Side-chain substitutions in a nanobody designed against an inorganic triphosphatase

The target was an inorganic triphosphatase from Bacteroidota, possibly a single domain of it: MNLIDKYGSSDKYGLRIQQGRYYSMKKEIERKFLVTGEYQSKAFAQNKIKQGYLCRSSGRTVRIRISNEKGYLTIKGASDASGMERYEWEKEIPLSEAGELMELCEPGTIDKTRYLIQNGKHLFEVDEFHGENQGLVIAEIELASKNETFILPDFIGEEVTGDRRYYNSQLTKQPFTTW

The starting binder was a 126-residue nanobody: QVQLVESGGGLVQAGGSLRLSCAASGNISNVFAVGWYRQTPGSQRELVATILNIFSSSAGNTNYVDSVKGRFTISGDNAKNTVYLQMSSLKPEDTAVYYCNLVKDVDAKSDFDQYWGQGTQVTVSS

Structure prediction before any mutation:
């Protein structure tokens, strides 16, 4: 039995109520691409993201993320054989607690600007990395199913879905600038 | 669910003005961004203007594509759950279907949901 979808049909986001706070549990389906074209002028918004990992073992991560002024705790399961699909549990946490938990993370952090771009009817997230990953730009799209089609933006290049070198947790261990 | 209804399009001579409206209904909590996009036949929708945090703040940040800066203004009326695009000094190149897009934070996640209206036609004659 899948605990993610056990309750009411009106909650399409995987939201659950626990002690008066919401959390999310879902299968995340995602494709990743390198970026070869101009993207910044196409974005309607951008978020500053800093993140670290309390646990970054193979195929399972416990992540602390600060996105602008919001903190998050995220647990992801292993990727499936396709590299597209992982179970994800996530909860917003107070920003002050995210800051304190960040200090407990394993060495190595991710520092990136996430550009938000509508392309057709799909939202692309284009991550521009900084610091030890400077020079890396990755576009991501979350899909409802593995077979969902979308319009390819001008700015994307080679697909790197499932290439573990580009996983954020792996980038904290083997930063892009050391490749 | 959120529903968006655009209105205010029409035919106008070059140099003229129009005001587009995007009325939002349904669950509009946690709105992160509202934007106007436009599309001509054979092209993808392109960003025109965005306003951030409109329904949660009276002073939302705005952004415009270069071709409309100084001519278009995006604004909102929180009491009516409506976002406007005031268009002035209109040019034939502004002819397009204009779409409203609303992006929400998904509660408890660092992800977003988005919604589109059906569009409203703007035709600028020379």
């Amino acid at each position: 039995m899948n605990l993610i979808d056990k309750y009411g049909s009106s909650d399409k986001y995987g939201l659950r109520i626990q002690q008066g706070r919401y959390y999310s549990m879902k299968k995340e389906i995602e494709r990743k691409f390198l970026v070869t074209g101009e993207y910044q002028s196409k974005a309607f918004a951008q978020n500053k993201i800093k993140q670290g990992y309390l646990c970054r073992s193979s195929g399972r991560t416990v992540r602390i993320r600060i996105s602008n002024e919001k903190g998050y705790l995220t647990i992801k399961g292993a990727s499936d054989a396709s590299g597209m699909e992982r179970y994800e549990w996530e909860k917003e946490i107070p920003l002050s607690e995210a800051g304190e938990l960040m200090e407990l993370c394993e060495p190595g952090t991710i520092d990136k600007t996430r550009y938000l771009i509508q392309n057709g009817k799909h939202l692309f997230e284009v991550d521009e990395f900084h610091g030890e990953n400077q020079g890396l730009v990755i576009a991501e799209i979350e899909l409802a199913s593995k077979n969902e089609t979308f319009i390819l933006p001008d700015f994307i290049g080679e697909e790197v879905t499932g290439d573990r070198r580009y996983y954020n947790s792996q980038l904290t261990k083997q930063p892009f600038t050391t490749w | 669910q959120v529903q968006l209804v655009e209105s205010g399009g029409g035919l106008v001579q070059a140099g003229g003005s129009l005001r587009l409206s995007c009325a939002a209904s349904g669950n509009i909590s946690n709105v992160f961004a509202v934007g106007w996009y436009r599309q001509t036949p054979g092209s993808q929708r392109e960003l025109v203007a965005t306003i951030l945090n409109i329904f949660s703040s009276s002073a939302g940040n705005t952004n415009y594509v270069d071709s409309v800066k100084g001519r278009f203004t995006i604004s909102g009326d929180n009491a009516k759950n409506t976002v406007y695009l005031q268009m002035s000094s209109l040019k034939p190149e502004d002819t397009a279907v204009y779409y409203c897009n609303l992006v929400k934070d998904v509660d408890a996640k660092s992800d977003f949901d988005q919604y589109w209206g059906q569009g409203t036609q703007v035709t600028v004659s020379s």

The site lay largely on the target's strands, where a mostly hydrophobic patch (F44, A45, L116, L123) and the polar Q118 adjoined a charged region including K26, R65, K70, E88 and E90. The binder's CDR3 spanned both areas, assisted by CDR1, CDR2 and the framework. Residues are numbered sequentially along each chain, not by an antibody scheme. Every structure and binding outcome described here was computed rather than measured.

In the first trial, Q114D in the binder's CDR3 produced much looser predicted binding than the starting design. The glutamine had hydrogen-bonded to the target's Q118 and the backbone of its K121, and the variant could not be placed with confidence. Aspartate is shorter and has no side-chain hydrogen to donate, so it probably could not reproduce that pair of bonds.

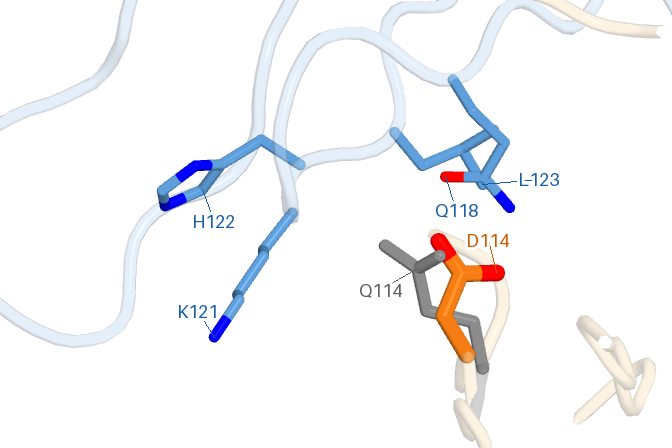
Q114D, laid onto the earlier pose, with the old side chain in gray, the new one in orange and target residues Q118, K121, H122 and L123 in blue. Throughout, dashed lines are the polar contacts of just the one model drawn; only those that persist from model to model count as bonds in the text.

F32N, in CDR1, was predicted to reduce affinity. The phenylalanine had packed against the target's F44, A45 and L116, whereas asparagine only grazed these residues and N47. The smaller side chain apparently gave up the packing without gaining anything firm in return.

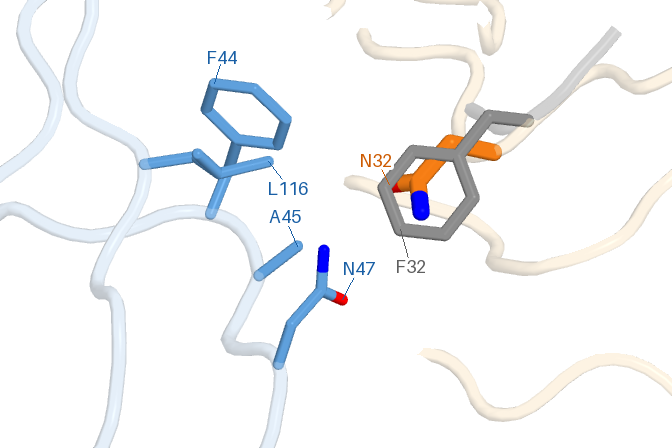
F32N beside target residues F44, A45, N47 and L116.

F112T, in CDR3, underperformed the starting design in the predictions. The ring had rested on the target's L116 and L123, but threonine made no lasting contact. The pose shifted, and the binder's S110 and D111 lost interactions too, suggesting that the large hydrophobic group helped to seat the loop.

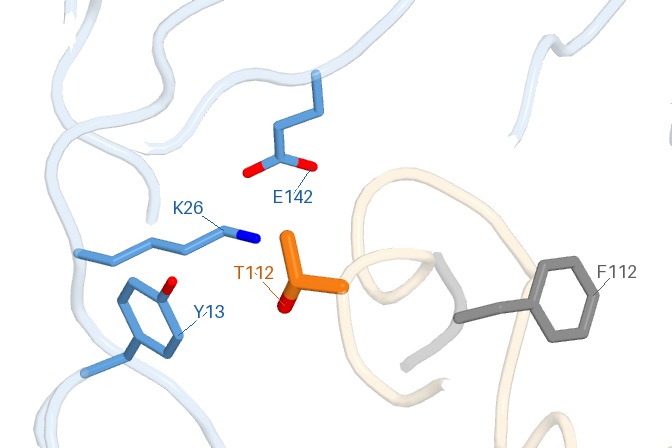
F112T, with the old binder laid onto the new pose, and target residues Y13, K26 and E142.

F32R appeared favorable to predicted binding and was carried forward. Arginine exchanged the ring's packing for hydrogen bonds to the target's N47 and the backbone of its Q46, presumably reaching partners that the shorter asparagine could not engage. The binder's framework residues Q44 and R45 also came to rest on the target's G120 and K121, although its L47 and T50 left the target's F44 and its N101 lost a hydrogen bond to the target's Q118.

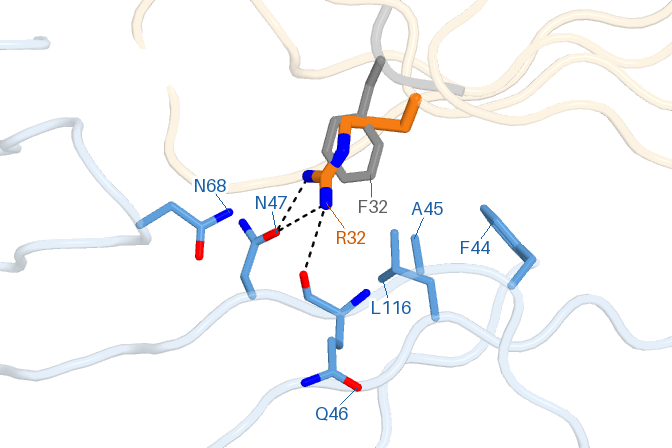
F32R among target residues F44, A45, Q46, N47, N68 and L116.

S110T, in CDR3, gave much weaker modelled binding than the best design so far, which now carried R32. Serine had hydrogen-bonded to the target's R65 and E90. Threonine kept the packing on the target's Y72 and a backbone bond to E90, but lost both side-chain bonds despite having a hydroxyl. Its additional methyl group may have prevented that hydroxyl from orienting suitably.

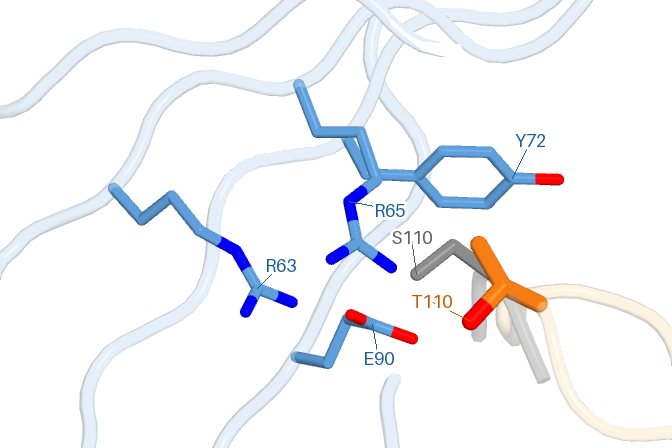
S110T with target residues R63, R65, Y72 and E90.

The CDR3 substitution V103Y was predicted to reduce affinity sharply. Like valine, tyrosine packed on the target's F44, and it added a hydrogen bond to the target's Q118. However, the binder's Q114 and W116 lost their contacts with the target's K121, so the large ring may have displaced its neighbors.

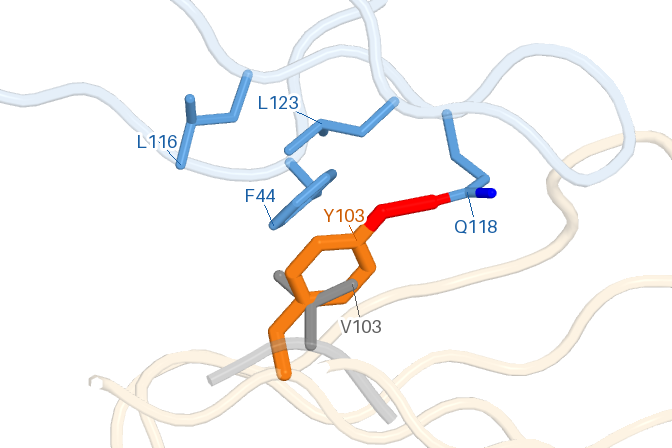
V103Y with target residues F44, L116, Q118 and L123.

A108R, also in CDR3, fell far below the best design so far in predicted binding. Alanine had lain against the target's Y22 and Y23, and with arginine no reliable pose emerged. A long, charged side chain was possibly too much for this part of the loop to accommodate.

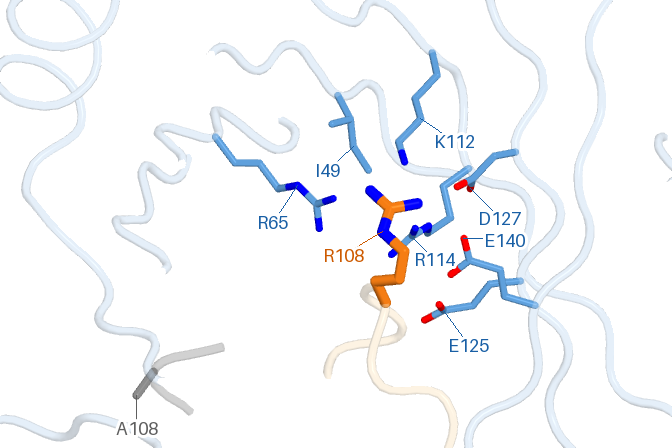
A108R, laid onto the earlier pose, with target residues including R65, R114, E125 and E140.

N101S, at the base of CDR3, seemed unfavorable to modelled binding. Asparagine had only brushed the target's Q118, and serine had no steady partner. The binder's Q114 also lost its bond to the target's K121 backbone, which suggested that N101 mattered indirectly, by supporting nearby residues.

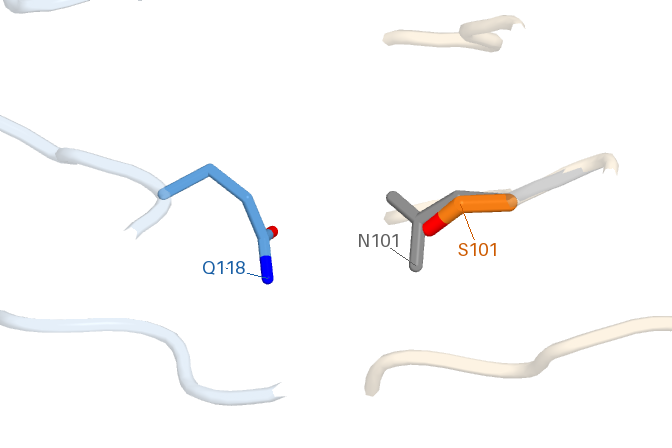
N101S near target residue Q118.

L52Y, in CDR2, produced much looser predicted binding. Both leucine and tyrosine packed on the target's F44, and the contacts did not explain the loss.

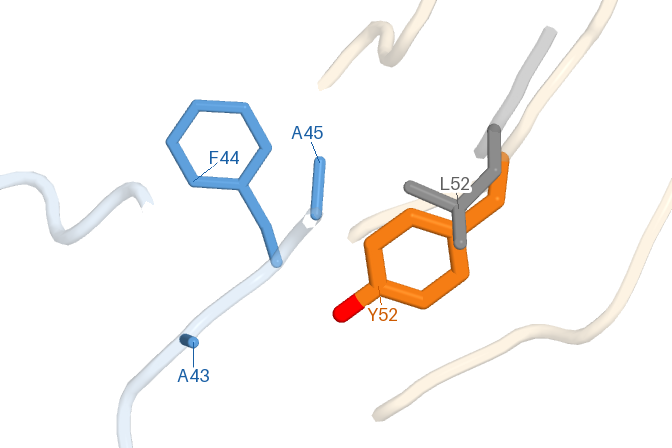
L52Y beside target residues A43, F44 and A45.

S110V was computed to be strongly affinity-reducing. Valine still lay on the target's Y72, but serine's bonds to the target's R65 and E90 disappeared, including the one made through the backbone. Valine is branched like threonine and also lacks a hydroxyl, a combination that seemed ill suited to these charged partners.

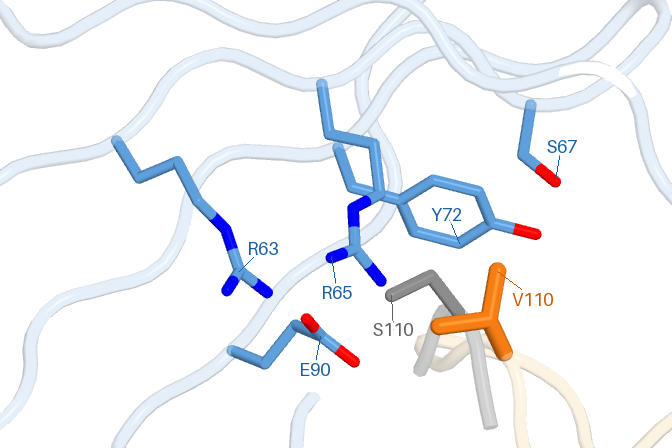
S110V with target residues R63, R65, S67, Y72 and E90.

D107L, in CDR3, underperformed the best design so far in the modelling. Aspartate had packed against the target's Y22, whereas leucine lay on its Y72 in a shifted pose, and the binder's S110 lost its bond to the target's R65. The hydrophobic side chain may have drawn the loop away from its polar contacts.

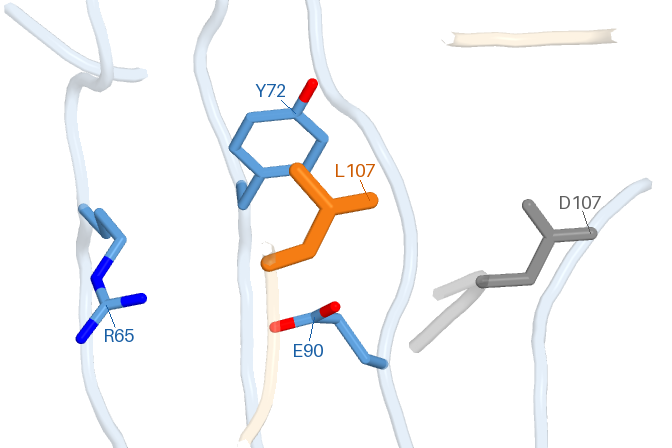
D107L, with the old binder laid onto the new pose, and target residues R65, Y72 and E90.

Q114W appeared to weaken predicted binding. Tryptophan packed on the target's F44 and Q118 in a different pose, without glutamine's two hydrogen bonds. Together with the aspartate result, this suggested that neither charge nor bulk could replace a well-placed amide.

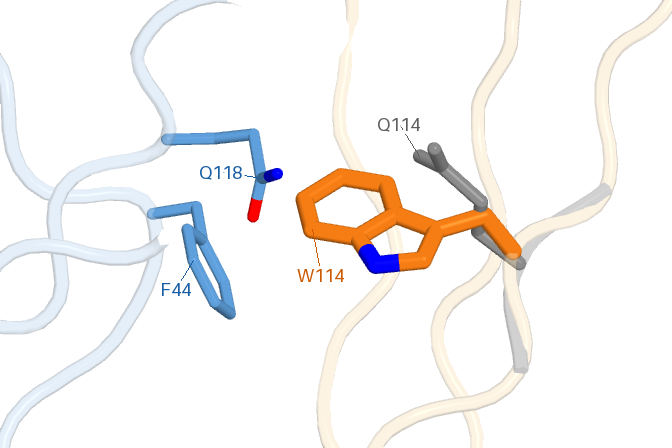
Q114W, with the old binder laid onto the new pose, and target residues F44 and Q118.

D105T, in CDR3, led to far weaker computed binding. Aspartate had formed a salt bridge with the target's K70, which neutral threonine cannot make, and the variant's position on the target was uncertain.

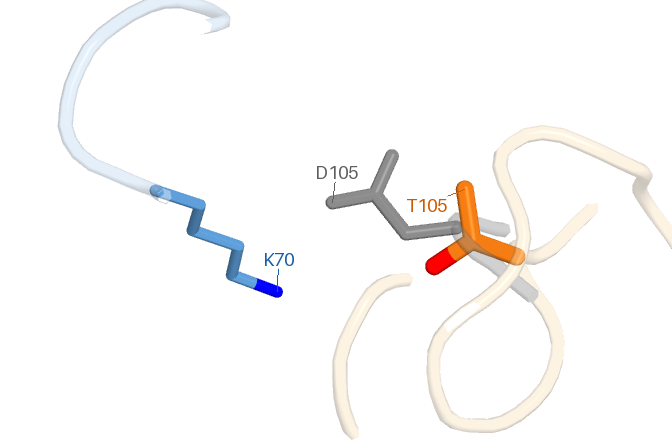
D105T near target residue K70.

D105E was likewise predicted to lower affinity greatly. It too yielded no dependable pose, although glutamate preserved the charge that had paired with the target's K70. The position therefore seemed to need aspartate's short reach as well as its charge.

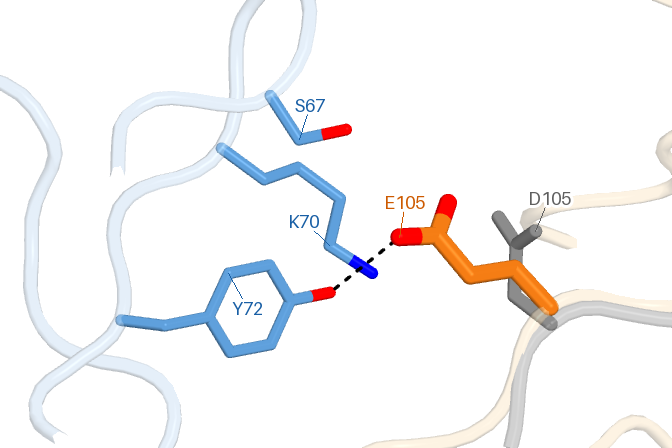
D105E with target residues S67, K70 and Y72.

S110I trailed the best design so far by a wide margin in the predictions. Isoleucine packed on the target's R65 and Y72 but made none of serine's hydrogen bonds. All three branched replacements had thus lost the side-chain bonds, which pointed to a need for a small, unhindered hydroxyl.

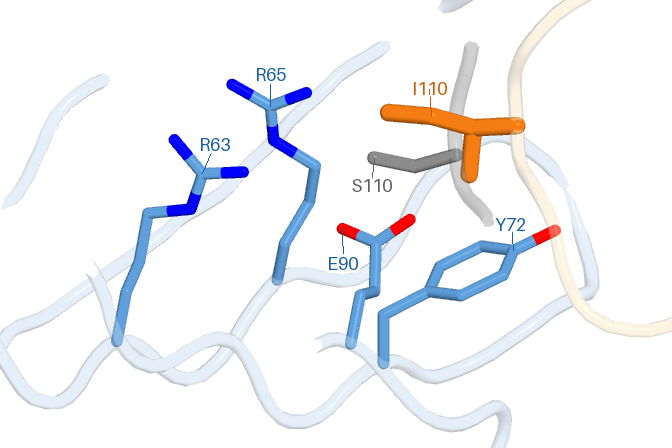
S110I with target residues R63, R65, Y72 and E90.

A108G proved favorable to modelled binding and was kept. Alanine's packing on the target's Y22 and Y23 gave way to a hydrogen bond between the glycine backbone and that of the target's E92. Glycine's flexibility and lack of a side chain probably allowed this close approach, consistent with the poor tolerance of arginine. Nearby, the binder's D111 traded a salt bridge with the target's R114 for one with its K26, while the binder's K109 lost both a repulsive approach to K26 and a salt bridge with the target's E88.

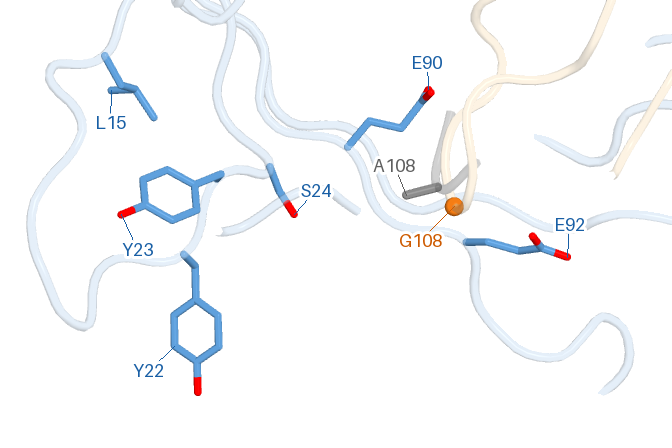
A108G with target residues including Y22, Y23, E90 and E92.

V103L produced tighter predicted binding than the best design so far, which held R32 and G108, and was retained. Leucine kept valine's contact with the target's F44 and extended to its L123, while the binder's L52 gained packing on the target's A45. A modestly longer aliphatic side chain evidently filled the hydrophobic patch without the disturbance seen with tyrosine.

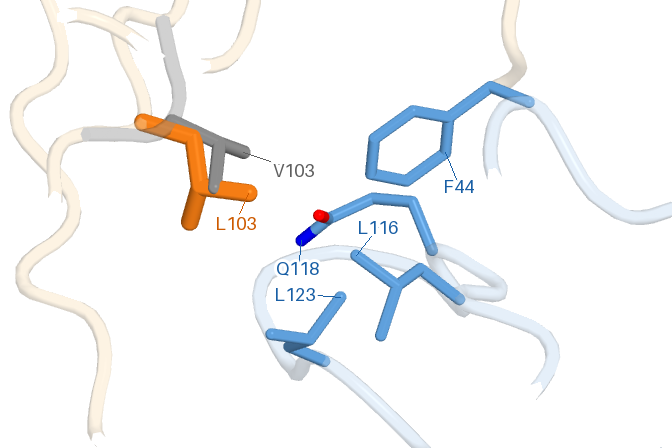
V103L with target residues F44, L116, Q118 and L123.

The best design overall combined F32R, A108G and V103L. It had a confidently modelled interface and was predicted to bind far better than the starting nanobody. Its sequence was: QVQLVESGGGLVQAGGSLRLSCAASGNISNVRAVGWYRQTPGSQRELVATILNIFSSSAGNTNYVDSVKGRFTISGDNAKNTVYLQMSSLKPEDTAVYYCNLLKDVDGKSDFDQYWGQGTQVTVSS

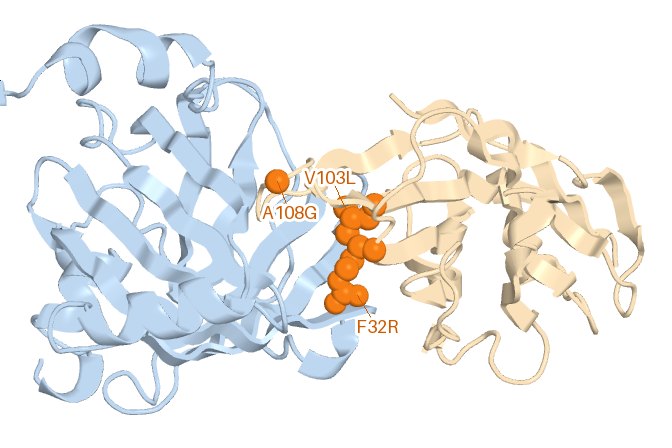
The final complex, with the target in pale blue, the binder in pale orange and the side chains that differ from the start as orange spheres.

Against this target, the predictions favored a binder whose CDR3 covered the hydrophobic patch of F44, L116 and L123 with a leucine at position 103 and a phenylalanine at 112. Around that patch they favored polar side chains of suitable reach: the binder's R32 for the target's Q46 backbone and N47, and its Q114 for the target's Q118 and K121 backbone, with N101 apparently in support. In the charged region they favored small residues, namely the binder's D105 opposite the target's K70, S110 opposite E90 and Y72, and G108 against the E92 backbone. They disfavored tyrosine at binder positions 52 and 103, shorter side chains at 101 and 112, leucine at 107, arginine at 108 and branching at 110. Even conservative exchanges, such as serine to threonine at 110 or aspartate to glutamate at 105, carried large predicted costs.